# Nanobody designs against divalent cation tolerance protein CutA from Flavobacteriaceae

Target sequence: MAHIITKDKKQALKIIDILMGEKLLLHAVVSEKTVYQKIGDKLQESQQTLIIGKTKALLFNTINEEIKKHFSENMPMLYSIPIVYMDDELTDLIRSETAKV

Starting nanobody, numbered sequentially along the chain: DVQLQASGGGSVQAGGSLRLSCVASQNIDDFVTMGWYRQVPGSQRERVALILDDGTIYAGSVEGRFTISRDNAKNSIYLQMNNLKPEDSAVYYCRAVDESEYWGQGTQVTVSS

In silico complex, binder last:
């Protein structure tokens, strides 16, 4: 699963449309999050948007490069989490509905 | 209720040009993305060009030949298609996205050799 944290929902929808149009992401889930980070000695709060989408592990670098092309100035946070177990239906869906590697 | 009206299709010989237009029923600044898709019978729709507020994306097969643009005052986007090839023959659809997806009725482009 790819996790993408964007500055706002508008950026998230742009990223979803770009990635789905290239068949790089399946079943995007969007949620609003409060993010805390320490800058110097102060705790800073911000509102950000989390995208969770299903994809092949081998597509992660392609996703990263595609996002970099369009959002280099406001690069979102991107990382992946392995799905430890999944049923055959989800495995087949990911293979059939995302770009071949 | 969003309506998209696509026009400008037609028949041309290979090497020719066409300009597609798509007029939206609302201010196009309200959309997250707009774009052009095409479909050949028996295939799924494929993205041809996408326009965002800060950039454009093209399918590799049309890059350098097609140009997407917009005119906010006319609530319109355009697809300038140059150096057309027979493989560009398809029904072309305008698409717009906010939190929902909206499609125009398609316009036929036919390129003969």
């Amino acid at each position: 699963m790819a996790h993408i944290i964007t500055k706002d929902k508008k950026q998230a929808l742009k990223i979803i449309d770009i990635l789905m149009g290239e068949k790089l992401l399946l079943h995007a889930v969007v949620s609003e999050k409060t993010v805390y980070q320490k800058i110097g000695d102060k705790l800073q709060e911000s509102q950000q948007t989390l995208i969770i989408g299903k994809t092949k592990a081998l597509l992660f670098n392609t996703i990263n490069e595609e996002i970099k092309k369009h959002f280099s100035e406001n690069m979102p946070m991107l990382y992946s989490i392995p799905i430890v177990y999944m049923d055959d239906e989800l495995t087949d869906l990911i293979r059939s509905e995302t770009a071949k590697v | 209720d969003v309506q998209l009206q696509a026009s400008g299709g037609g028949s041309v010989q290979a090497g020719g040009s066409l300009r597609l237009s798509c007029v939206a029923s609302q201010n196009i600044d309200d959309f997250v993305t707009m774009g052009w898709y095409r479909q050949v019978p028996g295939s799924q729709r494929e993205r041809v060009a996408l326009i965002l507020d800060d950039g454009t994306i093209y399918a590799g097969s049309v890059e350098g030949r097609f140009t997407i643009s917009r005119d906010n005052a006319k609530n319109s986007i355009y697809l300038q298609m140059n150096n057309l090839k027979p493989e560009d023959s398809a029904v072309y659809y305008c698409r717009a996205v906010d939190e929902s997806e909206y499609w125009g009725q398609g316009t036929q482009v036919t390129v003969s050799s």

All structures and effects on binding described here came from computational prediction, not from laboratory measurement.

## Design 1: R95K

The first swap, R95K in CDR3, left predicted binding about the same. The binder's Arg95 had formed a salt bridge with the target's Asp17, and lysine kept it, suggesting that either positive side chain could serve. Elsewhere, binder Thr33 and Leu52 gained contact with target Lys14 and Ile18, respectively, while binder Glu101 came close to the like-charged Asp17. Arg95 stayed.

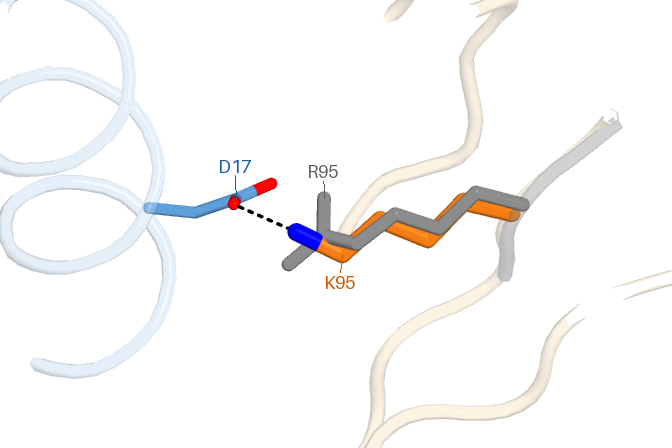
R95K beside target Asp17, with the old side chain in gray, the new one in orange and the target in blue. Throughout, dashed lines are the polar contacts of just the one model drawn; the text counts only contacts that most of the models share.

## Design 2: T33H

Introduced into the starting design, T33H produced a large loss in predicted binding. Thr33 in CDR1 had rested against target Asp17 and hydrogen-bonded to it. With histidine, no reliable binding pose emerged, perhaps because the ring could not fit where the small hydroxyl-bearing side chain had. The swap was dropped.

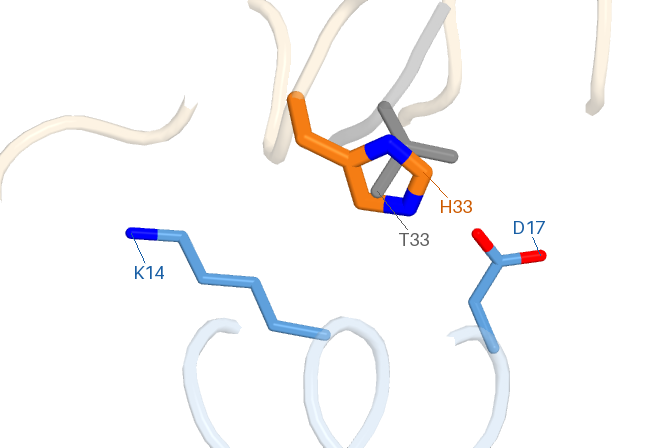
T33H with target Lys14 and Asp17.

## Design 3: R95Y

Against the starting design, the R95Y variant lost heavily on predicted affinity. The complex could not be modelled with confidence. Tyrosine lacks the positive charge that arginine and lysine had offered target Asp17, a likely reason for the loss. Arg95 was retained.

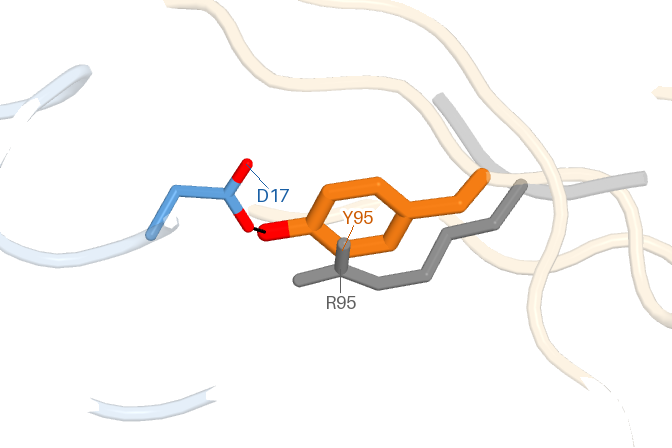
R95Y with target Asp17.

## Design 4: D54E+I57V

The D54E+I57V variant, with both swaps in CDR2, showed better predicted binding and became the best design so far. Asp54 had only grazed target Lys14. The longer glutamate formed a salt bridge with it and also lay against target His70 and Phe71. Val57 kept isoleucine's contact with target Ile18 but gave up His70.

Nearby, binder Leu50 settled against target Asp17 and Ile18, and Leu52 reached Ile18, while Asp53 lost its salt bridges to target Lys10 and Lys14. Glutamate's extra reach was a plausible source of the gain, but neither swap was tested alone.

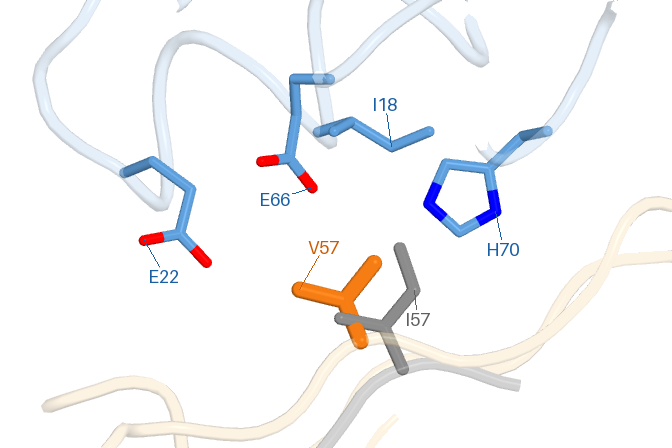
The I57V swap with target Ile18, Glu22, Glu66 and His70.

## Design 5: V32L

I judged V32L a winner for predicted binding, and it was carried forward. Leucine at this CDR1 position touched the same target residues as valine: Lys10, Leu13 and Lys14. Lysine stems are nonpolar, so together with Leu13 they offer a greasy patch that the larger side chain may have covered better. Binder Glu54 also gained a backbone hydrogen bond with target His70.

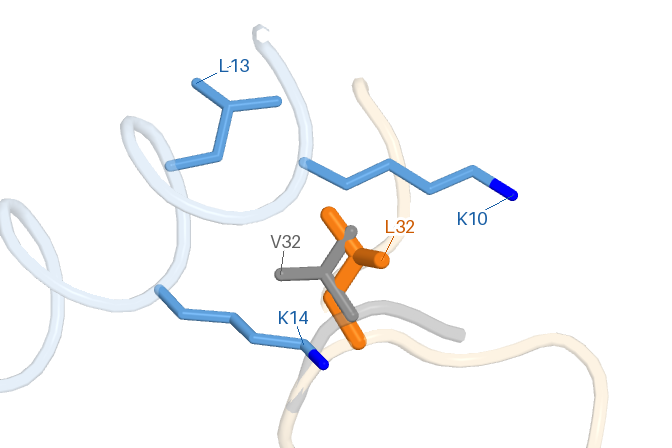
V32L with target Lys10, Leu13 and Lys14.

## Design 6: L32K+V97N

Next came L32K+V97N, which badly hurt predicted binding. Lys32 still touched target Lys10 and Leu13 but lost Lys14. In CDR3, Val97 had only brushed target Asp17, whereas asparagine hydrogen-bonded to it and met Leu13. Binder Arg47, in the framework, lost contact with target Ile18. A positive charge beside the target's lysines may have outweighed the new hydrogen bond, though the swaps were not separated. Neither was kept.

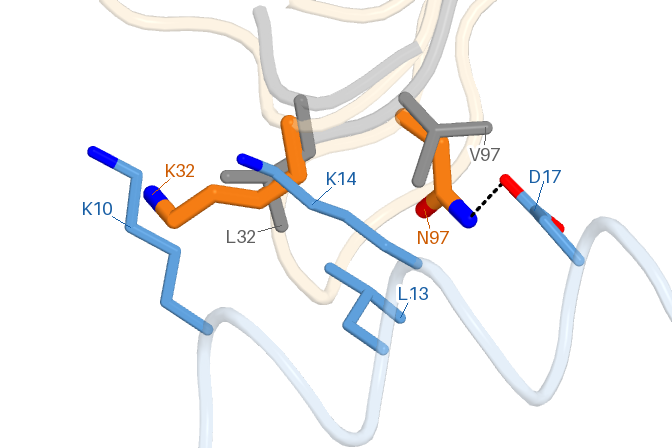
L32K+V97N with target Lys10, Leu13, Lys14 and Asp17.

## Design 7: R95W

Placed in the best design so far, R95W produced a steep drop in computed binding. No trustworthy pose was found. Like tyrosine, tryptophan put a bulky, uncharged ring in place of the salt-bridge partner of target Asp17, which strengthened the case for a positive residue here. Arg95 remained.

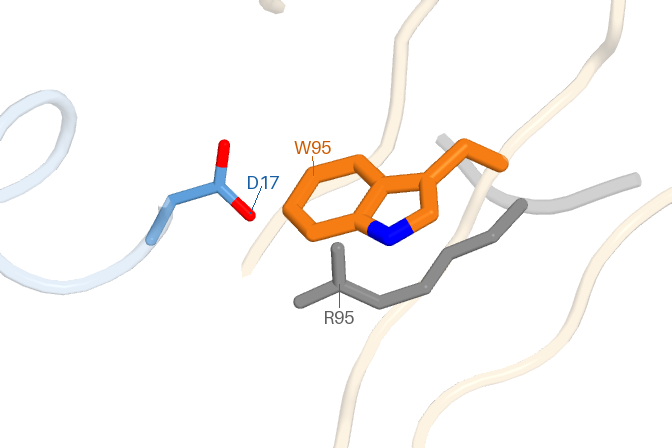
R95W with target Asp17.

## Design 8: L50V+E54K

Against the best design so far, L50V+E54K lost by a wide margin on predicted affinity and was discarded. Its position on the target was uncertain. Valine shortened the CDR2 side chain that had covered target Asp17 and Ile18, while Lys54 reversed the charge facing target Lys14. Repulsion was a reasonable suspect, but either swap could have contributed.

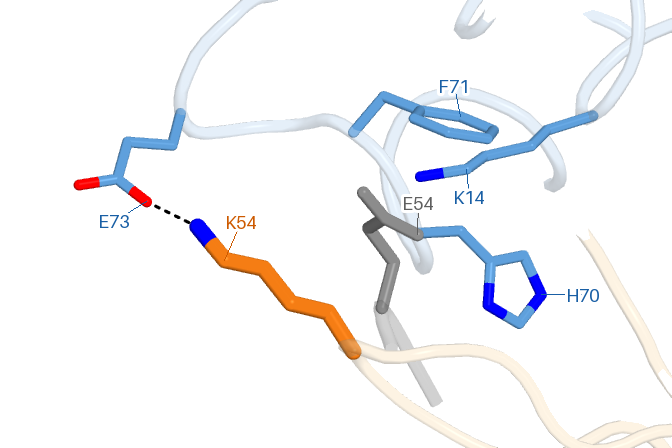
The E54K swap with target Lys14, His70, Phe71 and Glu73.

## Design 9: E54Y

The E54Y variant showed much poorer predicted binding. Glu54 had paired with target Lys14 while lying against His70 and Phe71. A tyrosine might seem suited to those aromatic neighbours, yet it yielded no dependable pose. Lost charge, added bulk or both could explain that, and Glu54 stayed.

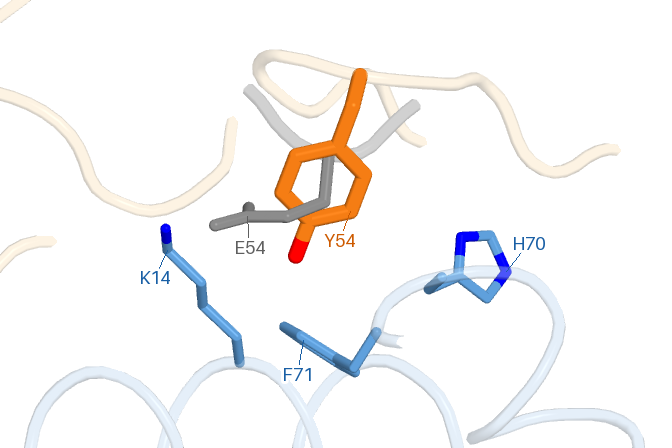
E54Y with target Lys14, His70 and Phe71.

## Design 10: Y58R

I counted Y58R a loser for predicted binding and Tyr58 was retained. This CDR2 residue sat at the fringe: tyrosine skimmed target Glu22, and arginine skimmed His70. The larger changes were elsewhere. Binder Asp53 regained its salt bridge to target Lys14, but Leu52 and Glu54 lost their close packing against that lysine, and Glu54 lost its backbone hydrogen bond with His70. The cost seemed to come indirectly, through a shift in how the loop sat.

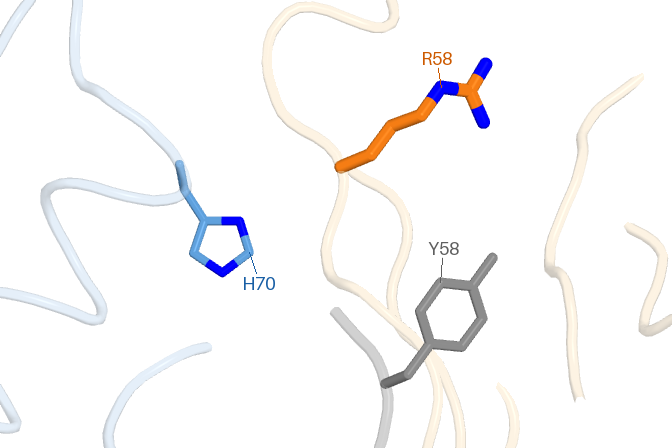
Y58R near target His70, with the old binder laid onto the new pose.

## Design 11: T33I+G55S

The pair T33I+G55S sharply weakened predicted binding. The model could not place this binder convincingly. Isoleucine removed the hydroxyl with which Thr33 could hydrogen-bond to target Asp17. Serine replaced a CDR2 glycine at the edge of target His70 and may have restricted the loop's backbone. Their effects could not be told apart, and both were dropped.

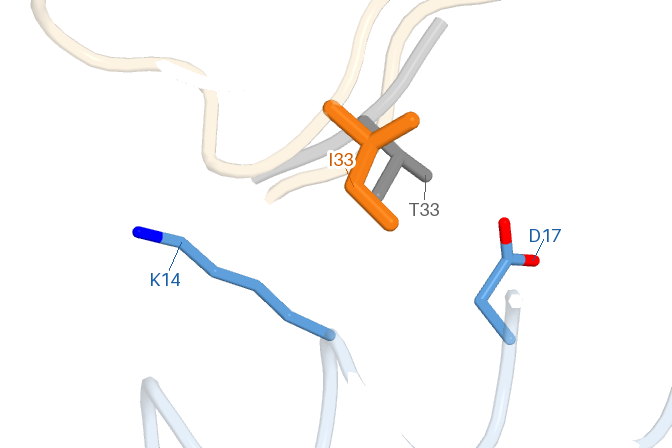
The T33I swap with target Lys14 and Asp17.

## Design 12: L32F

Added to the best design so far, L32F produced no clear change in predicted binding. Phenylalanine covered target Lys10, Leu13 and Lys14 as leucine had, and binder Glu99 in CDR3 gained packing against target Lys9. The patch apparently accepted a larger nonpolar group without rewarding it further, so Leu32 stayed.

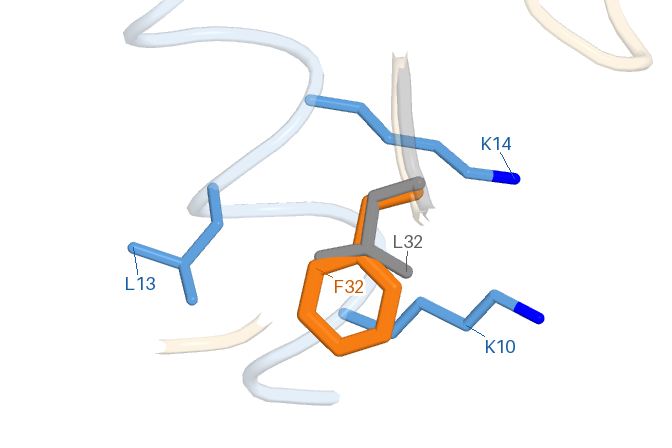
L32F with target Lys10, Leu13 and Lys14.

## Design 13: V97L

Against the best design so far, the V97L variant won on predicted affinity and took its place. Valine had scarcely reached target Asp17, whereas the longer leucine rested against it. With binder Thr33 and Arg95 already supplying polar partners for that aspartate, leucine may have helped by filling the space beside them.

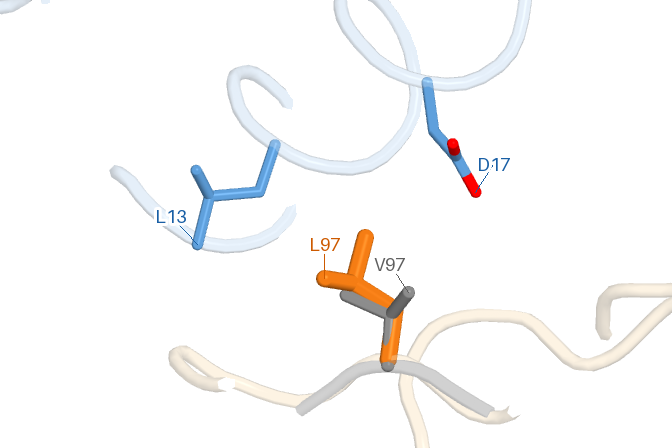
V97L with target Leu13 and Asp17.

## Design 14: T33I+V57L

The T33I+V57L variant showed poorer predicted binding and was set aside. Ile33 still touched target Lys14 and Asp17, but the hydrogen bond was gone. Val57 had lain against target Ile18 and Glu22, while leucine met His70 instead. Binder Leu52 traded target Ile18 for Phe71, and Leu50 lost Asp17 and Ile18. The missing hydrogen bond and the uncovering of Ile18 were both plausible costs, and neither swap could be singled out.

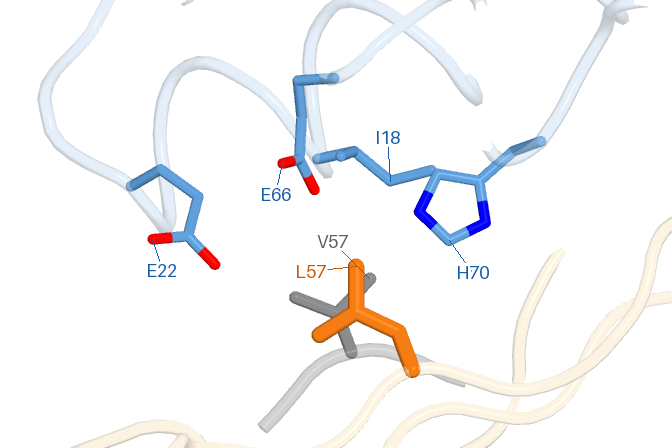
The V57L swap with target Ile18, Glu22, Glu66 and His70.

## Design 15: E54V

I rated E54V a heavy loser for predicted binding. It gave no credible pose. Valine is short and uncharged, so it could not reproduce the salt bridge to target Lys14 and probably could not span to His70 and Phe71. Since small and large neutral residues had both fared badly, the negative charge seemed to matter. Glu54 was kept.

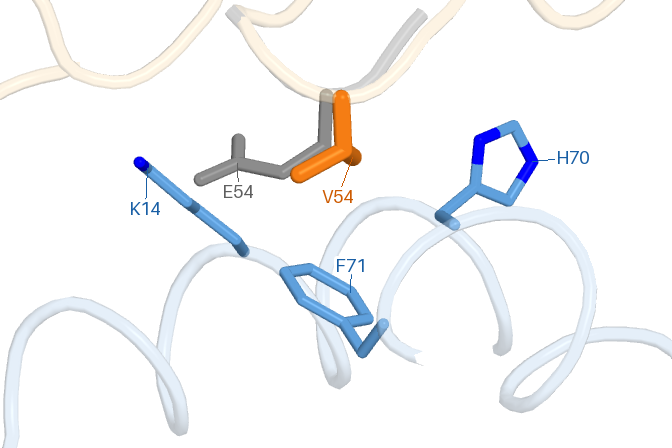
E54V with target Lys14, His70 and Phe71, with the variant laid onto the earlier design's pose.

## Design 16: T56K

Turning to T56K in CDR2, predicted binding was essentially unchanged. Threonine and lysine alike made only glancing contact with target His70. The added charge probably lay too far from the target to matter, and Thr56 was left in place.

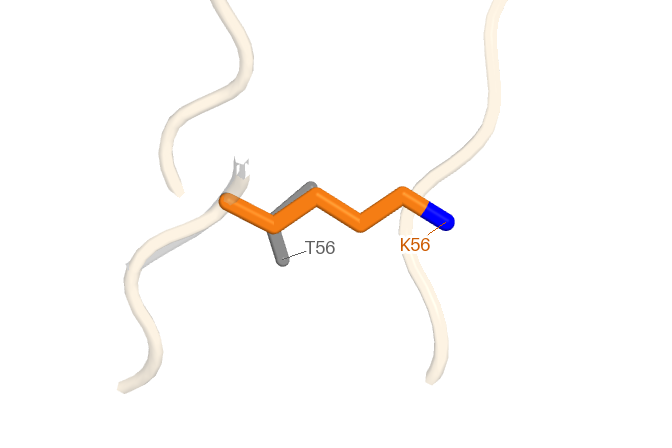
T56K, with no target residue close enough to be drawn.

## Design 17: Y58F

In the best design so far, Y58F produced no net change in computed binding. Phenylalanine, like tyrosine, only brushed target Glu22. The hydroxyl thus seemed dispensable, while the earlier arginine result hinted that the ring helped the loop sit well. Tyr58 stayed.

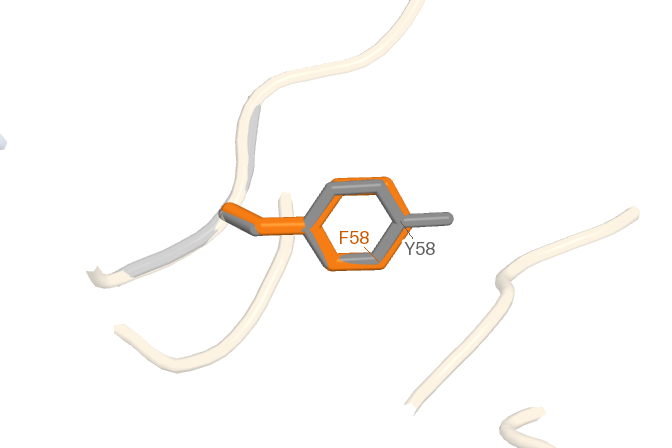
Y58F, with no target residue near enough to be shown.

## Design 18: L32D

Compared with the best design so far, the L32D variant lost on predicted affinity and was not kept. Aspartate formed a salt bridge with target Lys10 and still touched Lys14, but it gave up Leu13. Despite the flanking positive charges, nonpolar coverage appeared to be worth more here than an ion pair.

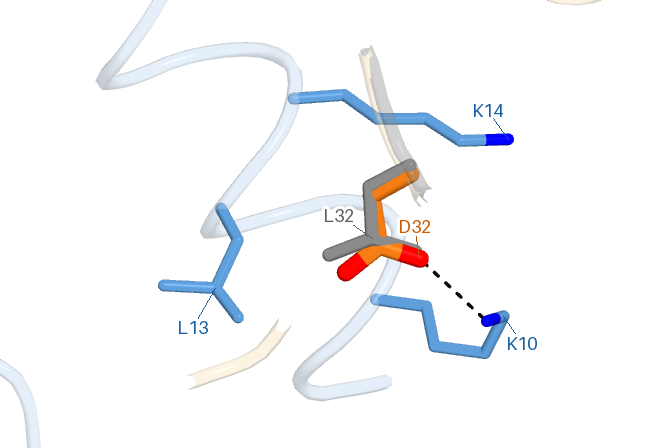
L32D with target Lys10, Leu13 and Lys14.

## Design 19: L32V+R95P

The L32V+R95P variant showed far poorer predicted binding and was dropped. No well-defined complex emerged. Valine undid the earlier gain at position 32 but had supported a pose in the starting design. That made proline the likelier main cause, since it removed the charge paired with target Asp17 and could distort the backbone, although it was not tested alone.

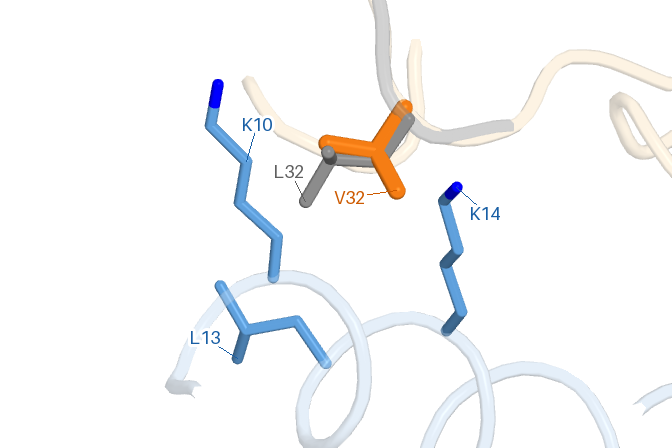
The L32V swap with target Lys10, Leu13 and Lys14, with the variant laid onto the earlier design's pose.

## The best design and what the target favored

Design 13, carrying V32L+D54E+I57V+V97L, was the best overall. Its predicted binding was far better than that of the starting nanobody, and its interface was modelled with moderate confidence.

Final sequence: DVQLQASGGGSVQAGGSLRLSCVASQNIDDFLTMGWYRQVPGSQRERVALILDEGTVYAGSVEGRFTISRDNAKNSIYLQMNNLKPEDSAVYYCRALDESEYWGQGTQVTVSS

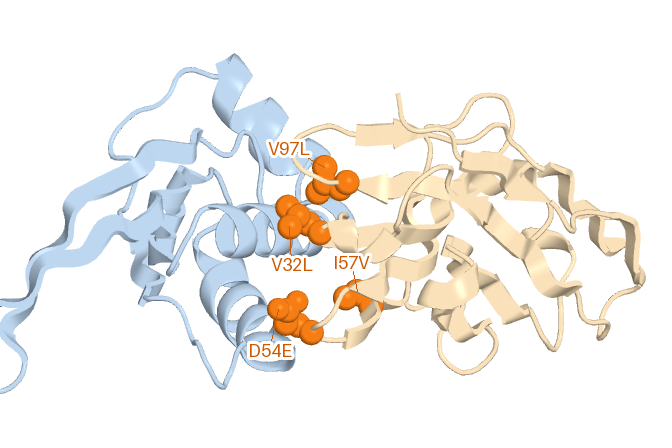
The whole final complex, with the target in pale blue, the binder in pale orange and the side chains that differ from the start as orange spheres.

The predictions favored a binder that surrounded Asp17 on the target's helical surface. That meant a positive residue at binder position 95, either arginine or lysine, with leucine alongside at 97. Threonine at 33 supplied a hydrogen bond, and every design that replaced it fared worse. At 54, the preference was for glutamate, which paired with target Lys14 and reached His70 and Phe71.

Nonpolar contacts completed the core. Leucine or phenylalanine at binder position 32 suited the patch formed by target Lys10, Leu13 and Lys14, while binder Leu50, Leu52 and Val57 gathered around target Ile18. Binder Arg47 formed a salt bridge with target Glu22 and hydrogen-bonded to the backbone of Asp17 and Ile18, and binder Glu99 paired with target Lys9, though neither binder residue was varied.

The predictions argued against aromatic residues at 95, histidine at 33, neutral replacements for Glu54, aspartate at 32 and arginine at 58. Lysine at 32 or 54 and proline at 95 also looked unfavorable, but only as parts of paired swaps. At the fringe, lysine at 56 and phenylalanine at 58 were tolerated with no predicted benefit.